The starting design was a 74-residue minibinder set against the edge of a beta sheet in its target, an LpqB family beta-propeller domain-containing protein from Mycobacterium.

The target sequence, possibly a single domain, was: PDGRRVGGRSRLVGTVELGLPVRDVALGNDGNTAYVASCGPVVGSVLDVVDTRAATIVSTHKINEITGPLTRMTLSRDGERAYLISDDRVTVLGTRTQDVLGEVRVTKHPSALVESPDGHYLYVADHSGVLSVARLSSGTAPAAPCSGADEDDDATTGWLPELAPWEPVLA

The starting binder was: MDERIRREIEAAVDRVLRSRGREAVRVPLPASYGPSLRDAVRRLLARRLDQASSPTVQNWRIEAADDGFVLSVR

The binder's second strand paired with the target's strand running from Ile57 to Lys62. Its second helix lay alongside, reaching the target's Leu18, Val43 and Asp48, while its last residue approached the target's Asp99. All the structures and binding effects here came from computation, not experiment. Each variant was built on the best design so far, which we will call the parent, and compared with it.

## Leu45Ala

We begin in the binder's second helix with Leu45Ala. The leucine had no persistent contact with the target.

The variant underperformed in silico. Alanine made no lasting contact either, so the interface offered no explanation. Perhaps the larger leucine supported the binder's own fold.

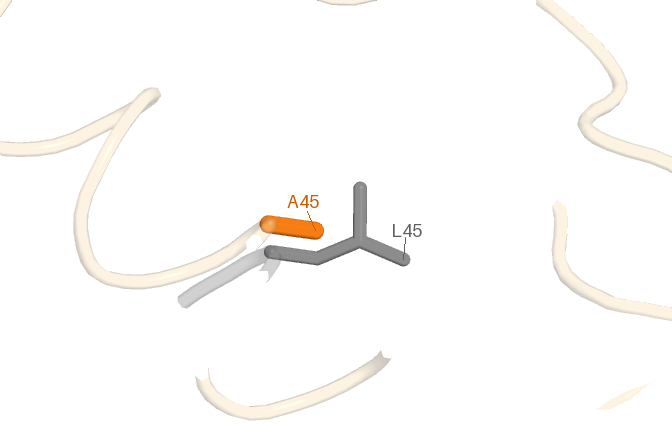
Leu45Ala, with the old side chain gray and the new one orange; target residues, blue in these close-ups, are too distant to appear here. The close-ups each come from a single predicted structure, whose polar contacts are dashed; only those that persist from model to model count as bonds in the text.

## Arg61Tyr

Arg61Tyr changed the binder's pairing strand. The arginine rested against the target's His61 and hydrogen-bonded to it and to the backbone of Thr97.

The result was a large predicted loss. Tyrosine kept the His61 contacts and engaged the target's Gln98, while the binder's Arg74 took over the bond to Thr97. Contacts were hardly lacking, so the cause may have been the removal of a flexible, positive side chain near the target's acidic Asp99.

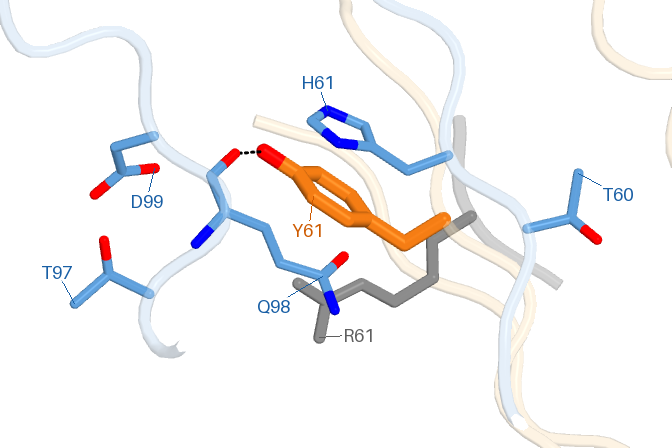
Arg61Tyr beside the target's Thr60, His61, Thr97, Gln98 and Asp99.

## Ala64Thr

Farther along that strand came Ala64Thr. The alanine touched the target's Val58 and paired with it backbone to backbone.

In silico, it made little difference. Threonine preserved those contacts and added a hydrogen bond to the backbone of the target's Ile57, while the binder's Arg42 lost its bond to Leu18. The design was left without a net benefit, and Ala64 stayed.

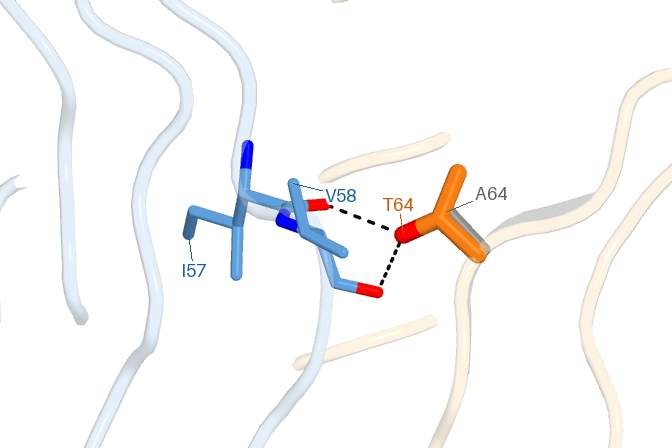
Ala64Thr with the target's Ile57 and Val58.

## Trp60Val

Trp60Val put a small, branched side chain in the pairing strand. The tryptophan lay across the target's Val46, Thr60 and Lys62, and its backbone bonded to that of Lys62.

This was expected to hurt badly, and the binder could no longer be placed reliably on the target. Valine generally suits a strand, but it probably could not cover the surface that the broad indole ring had buried.

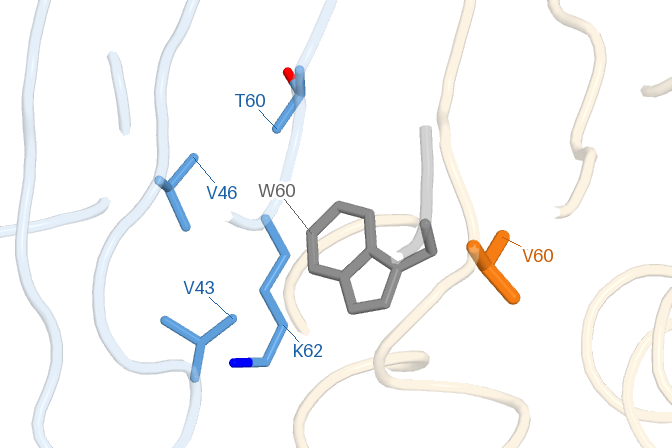
Trp60Val among the target's Val43, Val46, Thr60 and Lys62.

## Asp50Glu

Asp50Glu lengthened a side chain in the second helix by one methylene. The aspartate touched the target's Val43 and formed a salt bridge with Lys62.

The variant outperformed the starting design in silico and became the parent. Glutamate kept both interactions, and the binder's Arg61 gained a salt bridge to the target's Asp99. The extra reach may have eased the pairing with Lys62, and glutamate also tends to suit a helix better than aspartate.

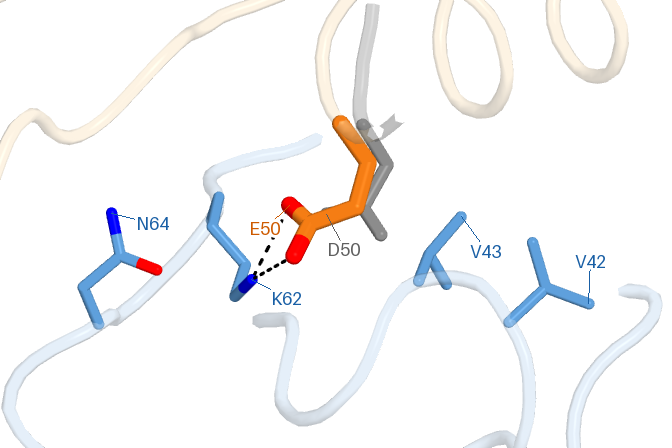
Asp50Glu near the target's Val42, Val43, Lys62 and Asn64.

## Arg42Met

With Glu50 in place, Arg42Met removed a charge from the same helix. In the parent, the arginine formed a salt bridge with the target's Asp48 and leaned against Ile57.

A large predicted loss followed. Methionine touched Ile57 and Thr60 but could not pair with Asp48. Contacts shifted elsewhere too, and the binder's Gln58 lost its backbone bond to the target's Asn64. A purely nonpolar side chain seemed poorly matched to this partly polar patch.

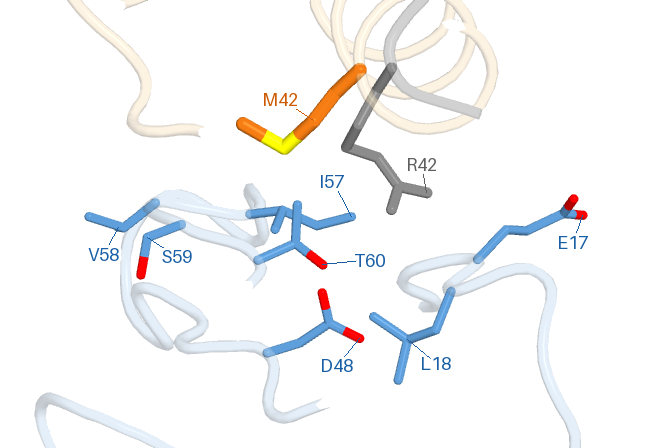
Arg42Met with the target's Glu17, Leu18, Asp48 and Ile57 through Thr60.

## Arg42Ile

Arg42Ile put a shorter, branched residue in place of the same arginine, with its contacts to the target's Asp48 and Ile57.

This substitution was expected to hurt. Isoleucine lay against the target's Ile57, Ser59 and Thr60, and the binder's Asp39 found new hydrogen bonds, but Trp60 lost touch with the target's Val46. As with methionine, nonpolar contact apparently could not replace arginine's charged, hydrogen-bonding tip.

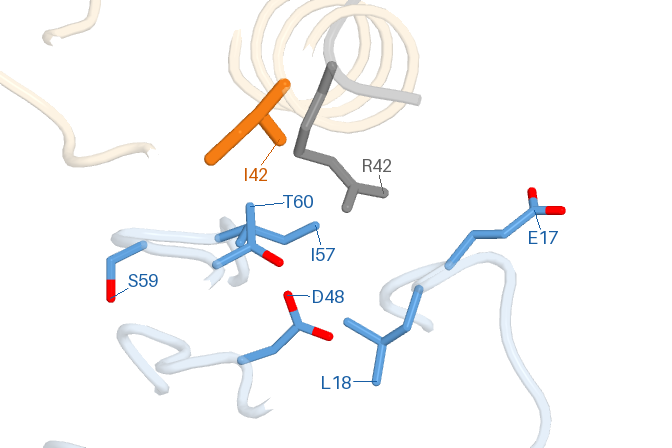
Arg42Ile with the target's Glu17, Leu18, Asp48, Ile57, Ser59 and Thr60.

## Arg61Tyr with Glu50

Arg61Tyr returned, now in the Glu50 parent. Here the arginine had a salt bridge to the target's Asp99 as well as its contacts with His61 and Thr97.

The variant underperformed in silico, though by less than before. Tyrosine rested on His61 and bonded to the backbone of Gln98, without the salt bridge. Since it had also lost ground in a parent lacking that bridge, the preference probably reflected arginine's broader fit to this polar region.

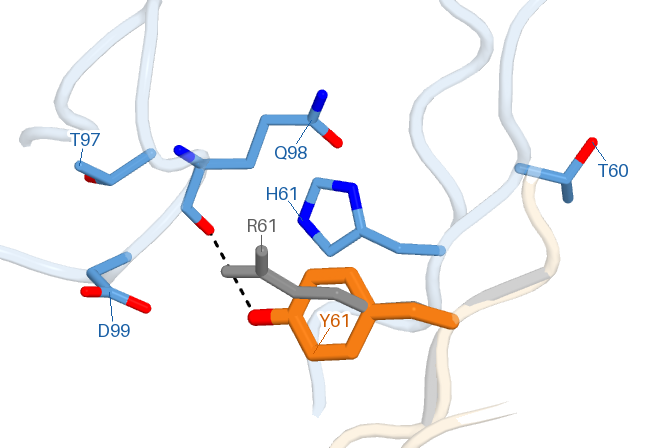
Arg61Tyr in the Glu50 parent, near the target's Thr60, His61, Thr97, Gln98 and Asp99.

## Ala46Lys

Ala46Lys introduced a long, charged side chain into the second helix, where alanine only grazed the target's Val43.

The predicted loss was large. Lysine reached the target's Leu20 and Thr60 and bonded to the backbone of Leu18, but the salt bridges from the binder's Arg42 to Asp48 and from Glu50 to Lys62 both disappeared. A positive charge in this largely nonpolar space, close to Arg42, may have unsettled its neighbors.

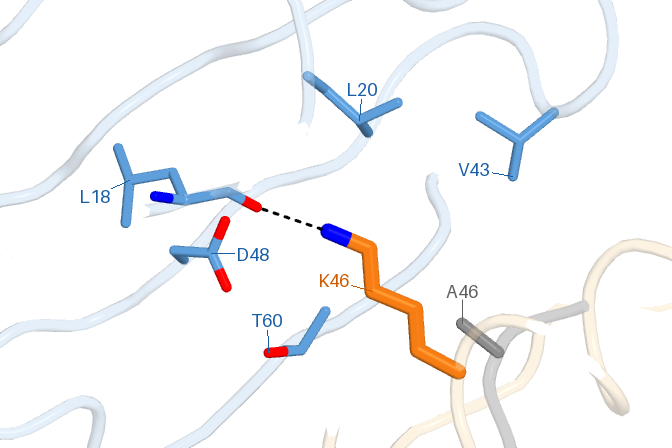
Ala46Lys among the target's Leu18, Leu20, Val43, Asp48 and Thr60.

## Arg74Phe

At the end of the binder's third strand, Arg74Phe replaced the arginine that formed a salt bridge with the target's Asp99.

In silico, the variant fell far behind the parent. Phenylalanine settled against the target's His61, while the binder's Arg61 lost its close packing there and Asn59 and Trp60 also shed contacts. The ring could not pair with Asp99 and may have crowded the neighboring strand.

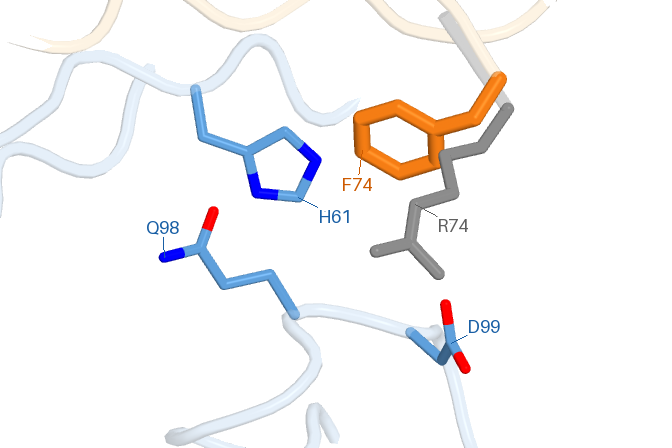
Arg74Phe beside the target's His61, Gln98 and Asp99.

## Ala64Ser

Ala64Ser added a hydroxyl to the residue that touched the target's Val58 and paired with its backbone.

There was no appreciable predicted gain or loss, and the parent stayed. Like threonine, serine kept the pairing and bonded to the backbone of the target's Ile57, suggesting that several small residues could serve here. The binder's Arg42 also lost its salt bridge to Asp48, so that bridge alone probably did not explain the arginine's value.

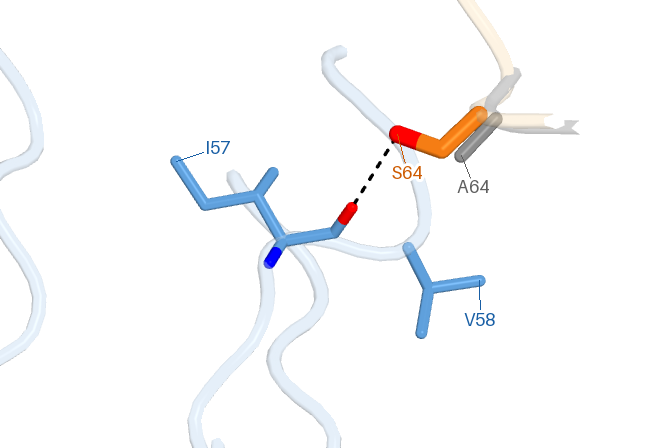
Ala64Ser with the target's Ile57 and Val58.

## Gln58Thr

Gln58Thr lay in the loop leading into the pairing strand. The glutamine used its backbone to hydrogen-bond with the target's Asn64.

Here we had a predicted loss. Threonine made the same bond, so the contacts did not account for the difference. Branching close to the backbone may have suited the loop's shape less well.

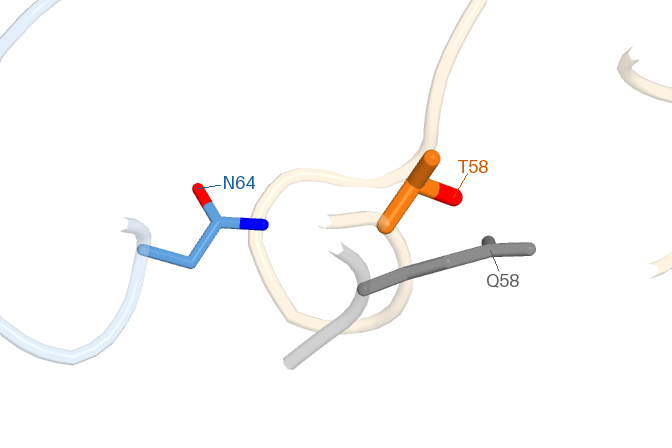
Gln58Thr next to the target's Asn64.

## Asn59Ile

Next door, Asn59Ile exchanged an amide for a hydrocarbon. The asparagine touched the target's Lys62 and hydrogen-bonded to Asn64, including its backbone, and to Glu65.

The substitution was expected to hurt considerably. Isoleucine lay against Lys62 and Asn64 but made none of those hydrogen bonds, and the binder's Arg61 lost its bridge to Asp99. This polar loop of the target seemed to need a partner that could donate and accept hydrogen bonds.

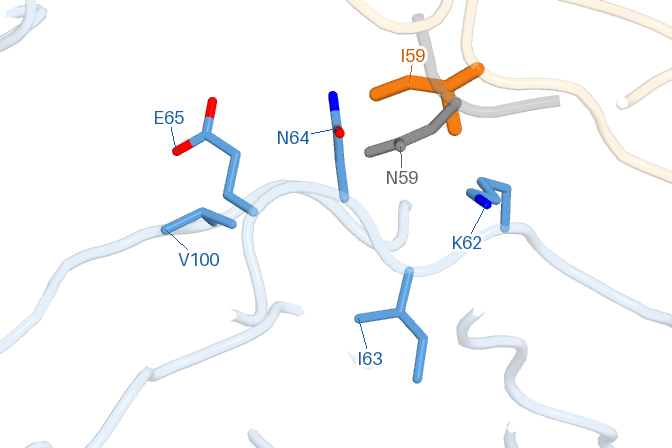
Asn59Ile with the target's Lys62, Ile63, Asn64, Glu65 and Val100.

## Ala46Gly

Ala46Gly removed the methyl group from the helix residue that just brushed the target's Val43.

The variant underperformed in silico. Glycine remained at the fringe of Val43, which the binder's Trp60 now touched, while Arg47 lost contact with the target's Val42. Glycine tends to destabilize helices, and it probably left this space even emptier.

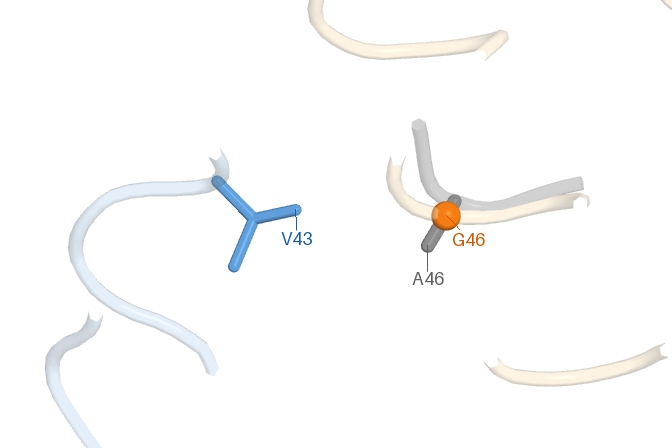
Ala46Gly opposite the target's Val43.

## Arg74Tyr

Arg74Tyr offered a ring with a hydroxyl in place of the binder's terminal arginine, the partner of the target's Asp99.

This brought a large predicted loss. Tyrosine only skimmed the target's His61, Lys62 and Thr97 through Asp99, and the salt bridge was gone. Together with phenylalanine, it suggested that positive charge mattered more here than aromatic surface.

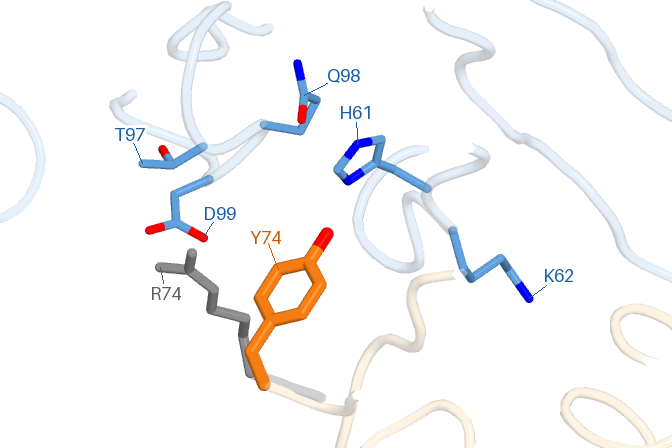
Arg74Tyr near the target's His61, Lys62, Thr97, Gln98 and Asp99.

## Ile62Glu

Ile62Glu placed a charge in the middle of the pairing strand, where isoleucine bonded backbone to backbone with the target's Thr60.

The variant underperformed severely in silico, yielding no dependable arrangement of the complex. Glutamate could in principle make the same backbone bond, so the side chain likely mattered indirectly. Isoleucine favors strands and may have held this one against the binder's core.

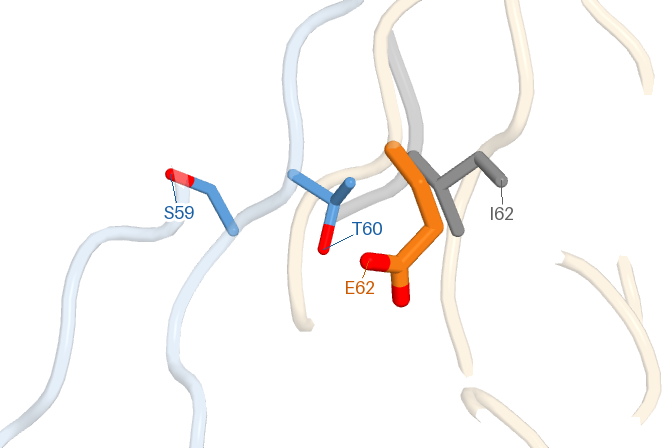
Ile62Glu alongside the target's Ser59 and Thr60.

## Ala46Met

Ala46Met put a long, uncharged side chain where alanine made only glancing contact with the target's Val43.

This was expected to help, and the substitution was kept. Methionine reached the target's Leu20 and Thr60, and the binder's Trp60 gained contact with Val43, although Arg47 let go of Val42 and Arg61 lost its bridge to Asp99. Lysine had reached Leu20 and Thr60 too, so the benefit probably came from filling the space without adding a charge.

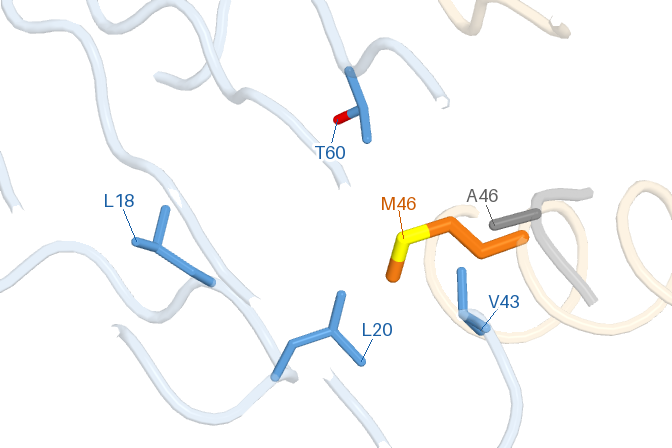
Ala46Met among the target's Leu18, Leu20, Val43 and Thr60.

## What the target wanted

The best design carried Ala46Met/Asp50Glu. It far outperformed the starting design in silico, and its interface was modelled with confidence.

Its sequence was: MDERIRREIEAAVDRVLRSRGREAVRVPLPASYGPSLRDAVRRLLMRRLEQASSPTVQNWRIEAADDGFVLSVR

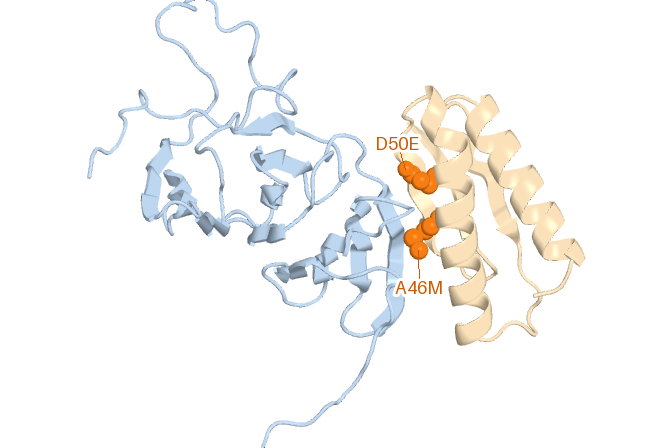
The final complex, with the target pale blue, the binder pale orange and the side chains that differ from the start as orange spheres.

The predictions favored a binder that extended the target's sheet through the backbones of Trp60, Ile62 and Ala64. Position 60 called for a broad side chain over the target's Val43, Val46, Thr60 and Lys62, and position 62 preferred a strand-forming, nonpolar residue to an acid. Position 64 accepted alanine, serine or threonine. On the helix, they favored a flexible, nonpolar methionine at 46, reaching the target's Leu20 and Thr60, and glutamate at 50, paired with Lys62.

Around that center, the preference was polar. The binder's Asn59 hydrogen-bonded to the target's Asn64 and Glu65, and Arg74 paired with Asp99. Arginine was also favored at 42 and 61, although in the final model neither formed a salt bridge: Arg42 bonded to the target's Thr60 and the backbone of Leu18, and Arg61 rested on His61.

The predictions argued against nonpolar or aromatic replacements at those polar positions, shrinking Trp60, and lysine or glycine at 46. They also favored keeping the binder's Leu45 and Gln58, whose side chains seemed to matter without gripping the target.